Mutating a minibinder against a DUF2795 domain-containing protein

The starting design was a helical, 93-residue minibinder against a DUF2795 domain-containing protein from Gammaproteobacteria. All structures and binding effects here were computed and would need testing by experiment.

Target: MARAFGKMRSHEEKPEYQPSKKGGAEAMNAPSAAKIASLFSGVDFPASSHELKNYAQGRASDEEMRVIEKFHDHTYRDMSDVAKEVGRVT

Starting design: SSEDEALIDAAYNRIAELLRSGDKDVETIAETIKEIFREVPDRNLADIVAFAIYEALQEFGFKNLEELIDALAELDPALARMFRKFETDEDES

The two are predicted to dock like this:
Amino acid sequence: MARAFGKMRSHEEKPEYQPSKKGGAEAMNAPSAAKIASLFSGVDFPASSHELKNYAQGRASDEEMRVIEKFHDHTYRDMSDVAKEVGRVT
Amino acid sequence: SSEDEALIDAAYNRIAELLRSGDKDVETIAETIKEIFREVPDRNLADIVAFAIYEALQEFGFKNLEELIDALAELDPALARMFRKFETDEDES
């Protein structure tokens, strides 16, 4: 029951609609994993999950906090580790 | 920031549009990636942009990541290193 529009349709079934007057291709944003990870762009790495969660306090929405709370308890070496973790838990 | 998010979205969409058009030529994709990174000055943001591009490749069924990384290594070895992180840890299937 994926009630949301799940993952992107991956190819040729309906590639074009008329987006130019409504902001078409730009309306298809990057998946939320990269955007949630960008919340931490000001963090000095390496960082622990607790440091990331503390950093997120007051910066993340409730929805984002539900994702961040699932981060494994280990040390994140750089931002790509954070982005991968967001992708894993979502 | 909103500027960072716009860069992330633009990077994803440029790769997605390229793949949607059916052009899966590795050299074309690699050159497009290099152009995207000309506008990414920060290391943390660069890692995120690389991940967003990787997400586009995955979402659109791109299968030649190893060849793409090789093409990137010829253009800019630092870019290749960023994408190698996703190759070795990408999944447990």

Binder helix 3 lay across the target. Its N44 hydrogen-bonded to the backbone of target S41 and V43, while I48 and F51 covered a largely nonpolar patch including target A34, M79 and A83. On one flank, helix 1 set Y12 against target N29, A30 and P31, and D9 formed a salt bridge with target K35. On the other, K85 in helix 5 paired with target D78.

Each design mutated the parent sequence, meaning the best so far, and was compared with it. Mutations always name binder residues.

1. Y12->W with N44->L came out far behind in the prediction. The complex could not be modelled reliably, so the new contacts were unknown. Leucine cannot make the side-chain hydrogen bonds that N44 offered the backbone of target S41 and V43, a plausible cost, although the larger ring at position 12 may also have contributed.

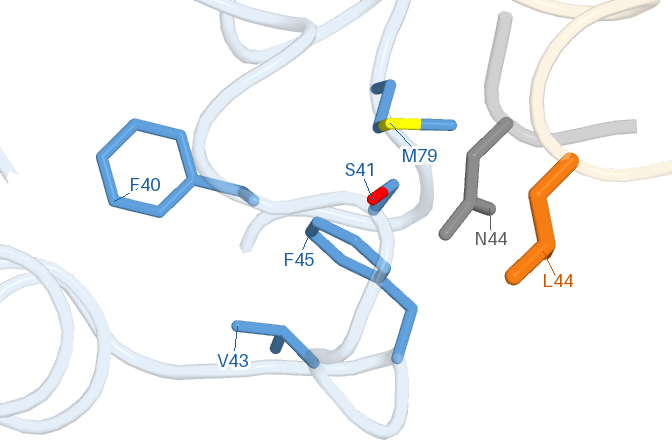
N44->L beside target S41, V43, F45 and M79, with the old side chain gray, the new one orange and target residues blue. Each close-up shows one of several predicted models, with close polar atoms joined by dashes; the text follows the consensus of the predictions, so the two can differ.

2. I48->V with E59->A was predicted to strengthen binding, and became the parent sequence. In helix 3, valine kept isoleucine's contacts with target A34, S38 and M79 and added A37; position 59 had no lasting contact either way. The binder repositioned, bringing I8 to target K35, A52 to target P31 and E55 to the backbone of target A33, while giving up contacts including D9's hydrogen bond to target A30. The shorter side chain may have let the helix seat better.

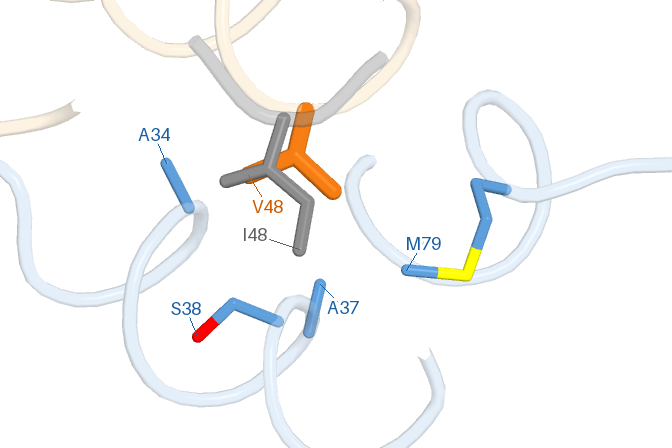
I48->V among target A34, A37, S38 and M79.

3. For E5->Q, D9->E and E90->D, the predicted effect was negative. In helix 1, Q5 and E9 both rested against target K35, and E9 preserved the salt bridge; loop position 90 stayed clear of the target. However, binder I8 lost target K35, and binder A52 and E55 lost target P31. Extra contact around the lysine apparently did not make up for packing lost nearby.

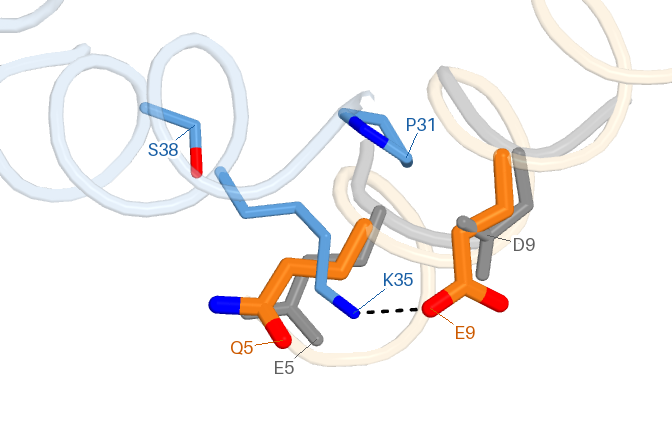
D9->E and E5->Q near target P31, K35 and S38, with the old binder overlaid on the new pose.

4. N44->Q, A52->Y and E90->W were computed to be strongly unfavorable, and gave no dependable binding arrangement. Glutamine retains the amide but carries it farther out, perhaps too far for the backbone of target S41 and V43. Tyrosine could also have crowded the spot where binder A52 met target P31.

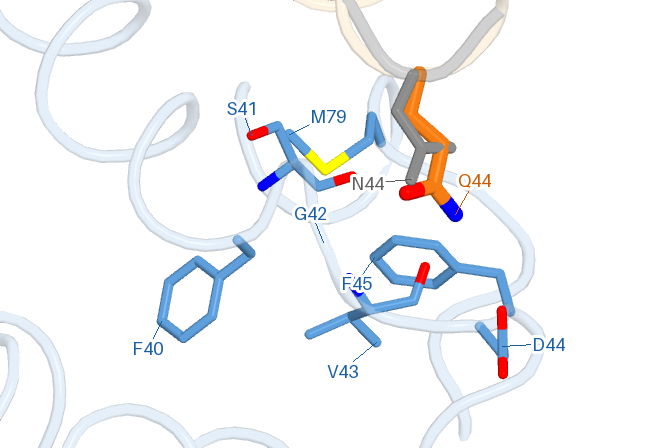
N44->Q near target S41, V43, F45 and M79, with the variant overlaid on the earlier design's pose.

5. I8->V with A52->G came out behind in the prediction. V8 kept target P31 but exchanged K35 for A34, and G52 only grazed target P31 and A34. The binder moved, losing E55's hydrogen bond to target A33 and F86's contact with target K84. Both mutations removed nonpolar material from one flank, and glycine may also have loosened helix 3.

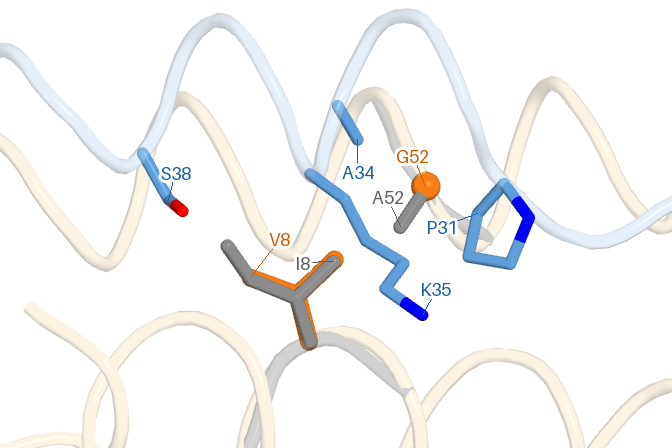
I8->V and A52->G near target P31, A34 and K35, with the old binder overlaid on the new pose.

6. D9->Q, V48->N and F60->I were predicted to weaken binding greatly. The model found no convincing placement for the binder. Asparagine put a polar amide where valine had nestled among target A34, A37, S38 and M79, probably a poor setting for it. Glutamine also removed the charge that paired with target K35, while binder F60 had been outside the interface.

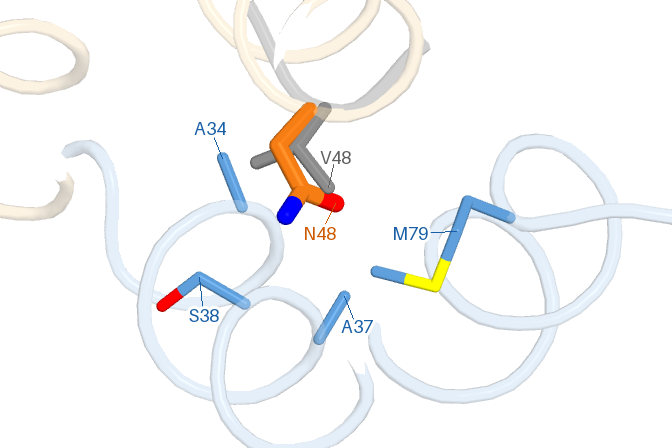
V48->N among target A34, A37, S38 and M79, with the variant overlaid on the earlier design's pose.

7. F37->R with F60->H came out ahead in the prediction and was carried forward. Neither position, in helices 2 and 3 respectively, engaged the target consistently before or after. Binder E5, I8 and F51 gained contacts with target K35, A34 and G87 respectively, while binder F51 and E55 lost target A33 and binder A52 lost target P31. These exchanges did not clearly explain the gain.

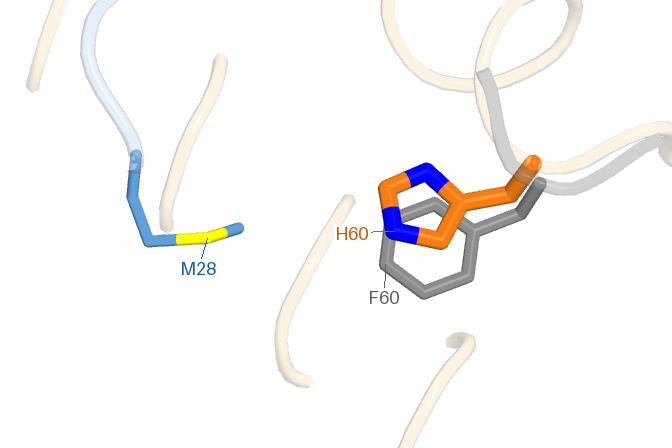
F60->H near target M28, with the old binder overlaid on the new pose.

8. The predicted effect of T88->W with E90->W was strongly negative. In the binder's terminal loop, T88 had made a backbone hydrogen bond to target K84. That bond disappeared, W88 and W90 merely brushed target K84 and R88 respectively, and binder F51 lost target G87. The large rings seemed to find no pocket along this charged edge.

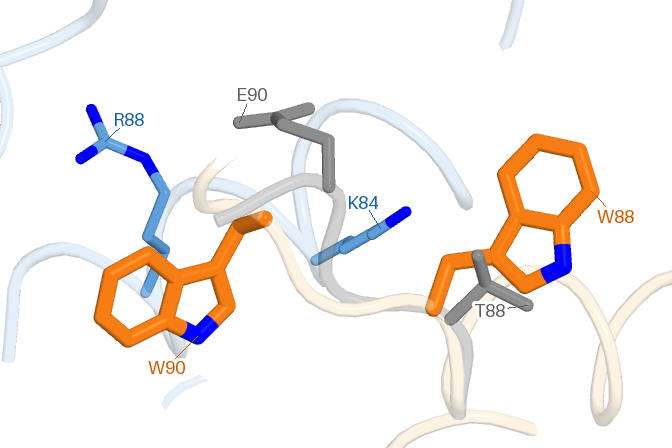
T88->W and E90->W near target K84 and R88, with the old binder overlaid on the new pose.

9. N44->A with V48->A fell far behind in the prediction, with no trustworthy model of the complex. The pair removed both the amide that bonded to target S41 and V43 and much of the side chain that met target A34, A37, S38 and M79. Alanine favors helices, but probably left too little here to grip the target.

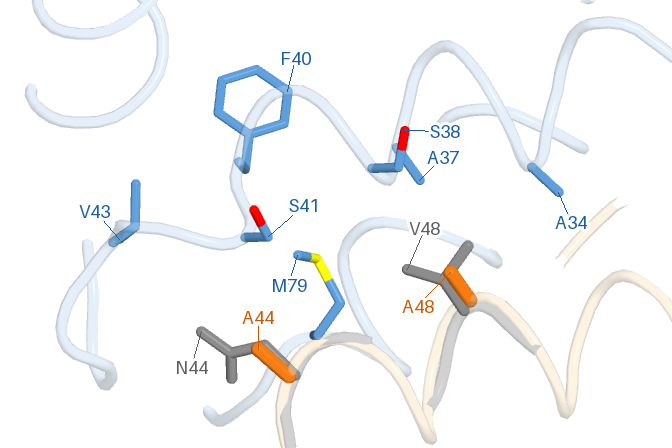
N44->A and V48->A near target A37, S38, S41, V43 and M79, with the variant overlaid on the earlier design's pose.

10. Y12->L with D47->S was computed to be unfavorable. L12 gave up tyrosine's contacts with target N29, A30 and P31 and only skimmed M28. In helix 3, S47 still met target M79 and S80 and removed a negative charge near target D78. Any relief of repulsion was apparently outweighed as the binder resettled: D4 gained a hydrogen bond to target S41, but I8 lost target A34 and D9's salt bridge to target K35 broke.

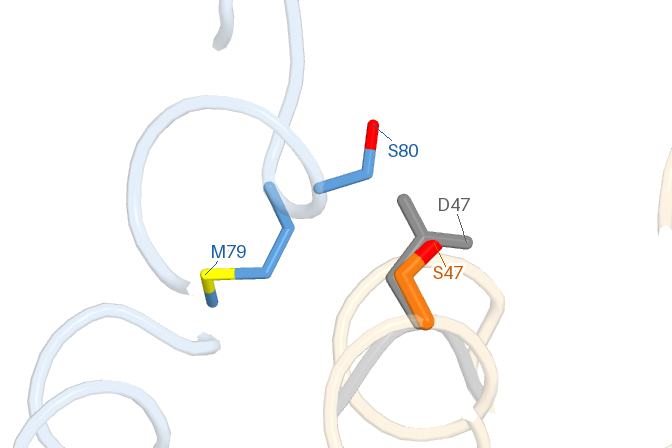
D47->S beside target M79 and S80, with the old binder overlaid on the new pose.

11. N44->V with E90->W was predicted to weaken binding sharply, leaving the binder's position unresolved. Valine has no polar side-chain group for the backbone of target S41 and V43. As with leucine, glutamine and alanine, this suggested a need for asparagine's particular reach and chemistry, but none of those mutations was made alone, and W90 had also appeared in designs 4 and 8.

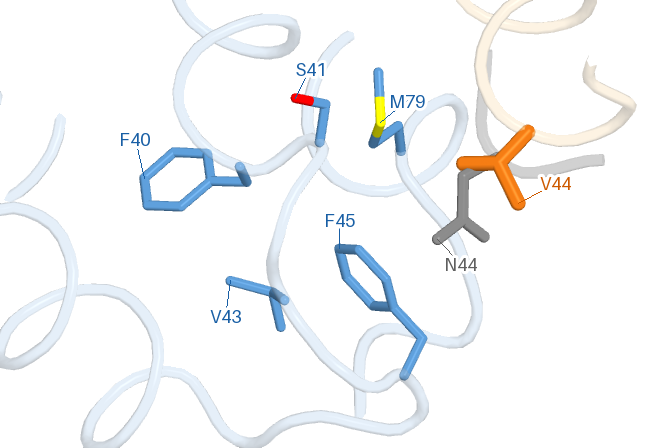
N44->V beside target S41, V43, F45 and M79.

12. K85->Q, F86->R and T88->V came out far behind in the prediction. K85 had formed salt bridges with target D78 and D81 and hydrogen bonds with target S80 and K84; neutral Q85 simply leaned on target R77. R86 lost phenylalanine's contact with target S80, and V88 lost the backbone bond to target K84. Binder V48 also left target A37 and S38, suggesting that releasing this flank disturbed the center.

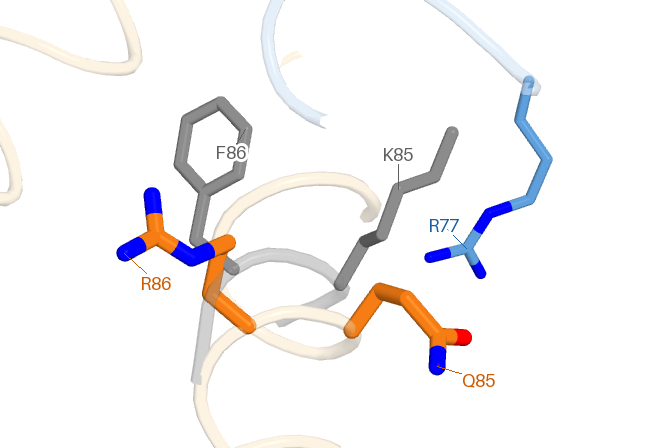
K85->Q and F86->R near target R77, with the old binder overlaid on the new pose.

13. For I8->V, R20->K and E90->Q, the predicted effect was negative. Isoleucine had rested against target A34 and K35, whereas valine hardly reached them; positions 20 and 90 made no regular contact. The binder shifted, gaining a hydrogen bond from D4 to target S41 but losing that from T88 to target K84. Together with design 5, this suggested that valine was too short at position 8.

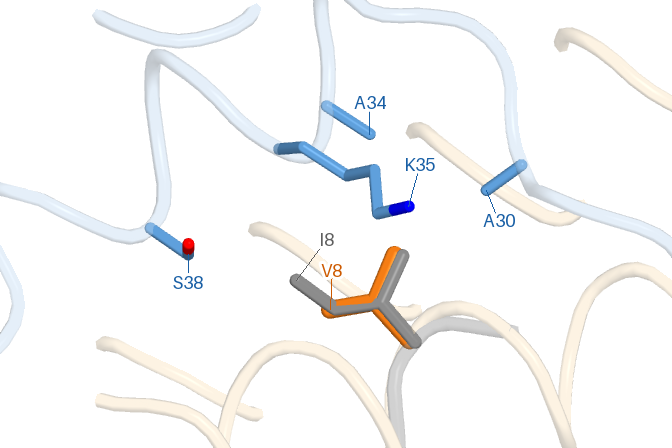
I8->V near target A34, K35 and S38, with the old binder overlaid on the new pose.

14. Y12->E, K24->D and L45->M were computed to be favorable and entered the parent sequence. E12 abandoned tyrosine's contacts with target N29, A30 and P31, and loop position 24 remained away from the interface. In helix 3, M45 reached target S38 and S41, which leucine had not held. Binder D4 also hydrogen-bonded to target S41, and binder F51 regained target A33. Flexible methionine may have supplied useful packing, though its share was not isolated; the ring at position 12 was evidently dispensable in this combination.

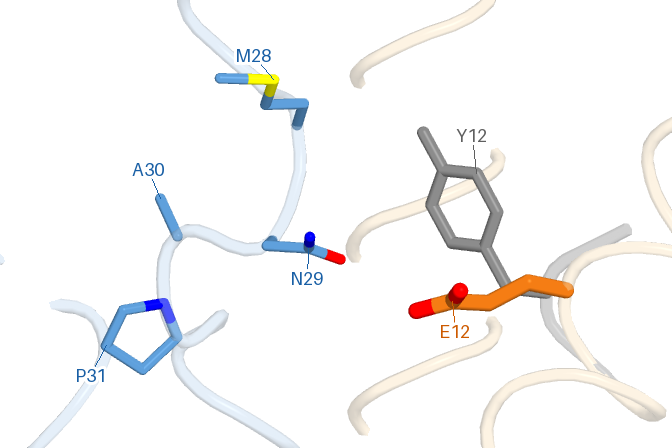
Y12->E near target M28, N29, A30 and P31.

15. L19->F with K85->S was predicted to weaken binding. Position 19 in helix 1 stayed off the target. S85 kept the backbone hydrogen bond to target K84 but lost the salt bridges to target D78 and D81 and the hydrogen bond to target S80. The binder moved, and F51 lost target A34. Serine probably lacked the length and charge for this acidic patch.

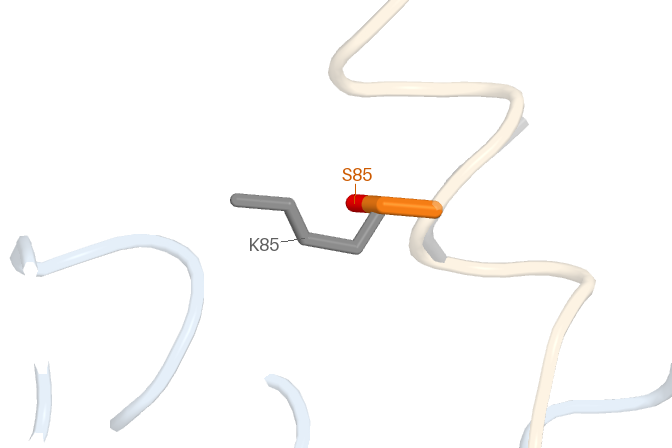
K85->S, with the old binder overlaid on the new pose and no target residue near enough to draw.

16. S21->N with K85->I came out behind in the prediction. Position 21 in helix 1 was outside the interface in both forms. Like serine, I85 retained only the backbone bond to target K84, and binder D47 lost a hydrogen bond to the backbone of target S80. Nonpolar bulk apparently could not replace lysine's pairing with target D78 and D81.

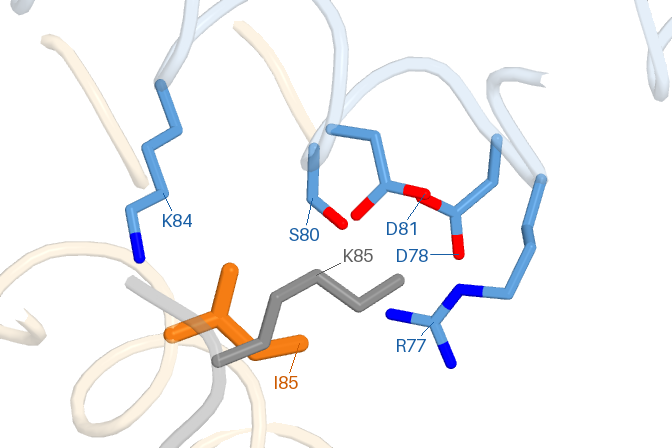
K85->I near target D78, S80, D81 and K84, among others.

17. I8->F with A52->F was computed to be strongly unfavorable. F8 added target S38 to the contacts with A34 and K35, and F52 pressed against target A34, which alanine had only grazed. Yet the binder was displaced, losing D4's hydrogen bond to target S41, E5's contact with target K35 and D9's salt bridge. The rings may have wedged helix 1 away from its partners.

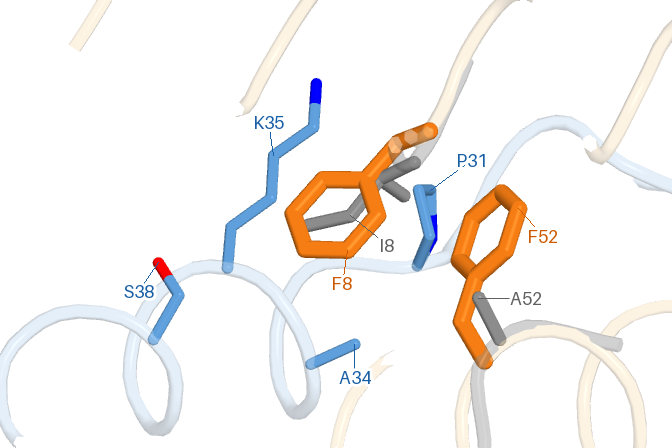
I8->F and A52->F near target P31, A34, K35 and S38, with the old binder overlaid on the new pose.

The best overall was design 14, which carried Y12->E, K24->D, F37->R, L45->M, I48->V, E59->A and F60->H. It came out far ahead of the starting design in the prediction, with a confidently modelled interface.

Final design: SSEDEALIDAAENRIAELLRSGDDDVETIAETIKEIRREVPDRNMADVVAFAIYEALQAHGFKNLEELIDALAELDPALARMFRKFETDEDES

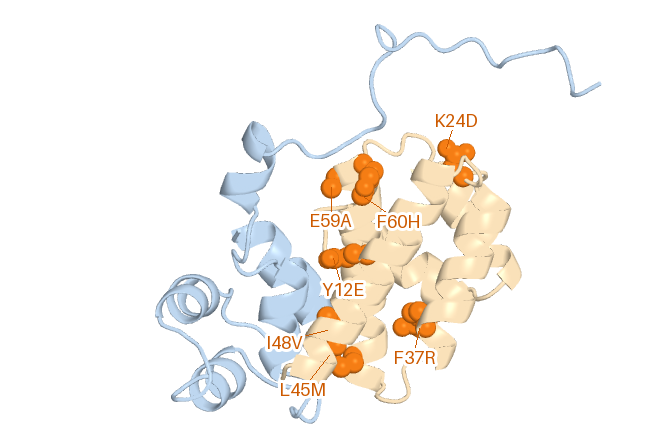
The whole final complex, with the target pale blue, the binder pale orange and side chains that differ from the start as orange spheres.

Because mutations came in groups, the preferences at single positions remained inferences. At the center, the predictions favored binder N44 for hydrogen bonding to the backbone of target S41 and V43, and a compact nonpolar V48 against target A34, A37, S38 and M79. Beside them, the best design had flexible M45 over target S38 and S41 and aromatic F51 spanning target A33, A34, A83, K84 and G87. On the flanks, they favored medium-sized I8 against target A34 and K35, acidic D9 for target K35, and long, positive K85 for target D78 and D81, supported by binder D4 at target S41 and binder F86 at target S80.

The predictions disfavored designs that replaced binder N44, put alanine or asparagine at 48, shortened I8 or removed the charge at 85. They also went against large rings at binder positions 8 and 52 and tryptophans in the terminal loop.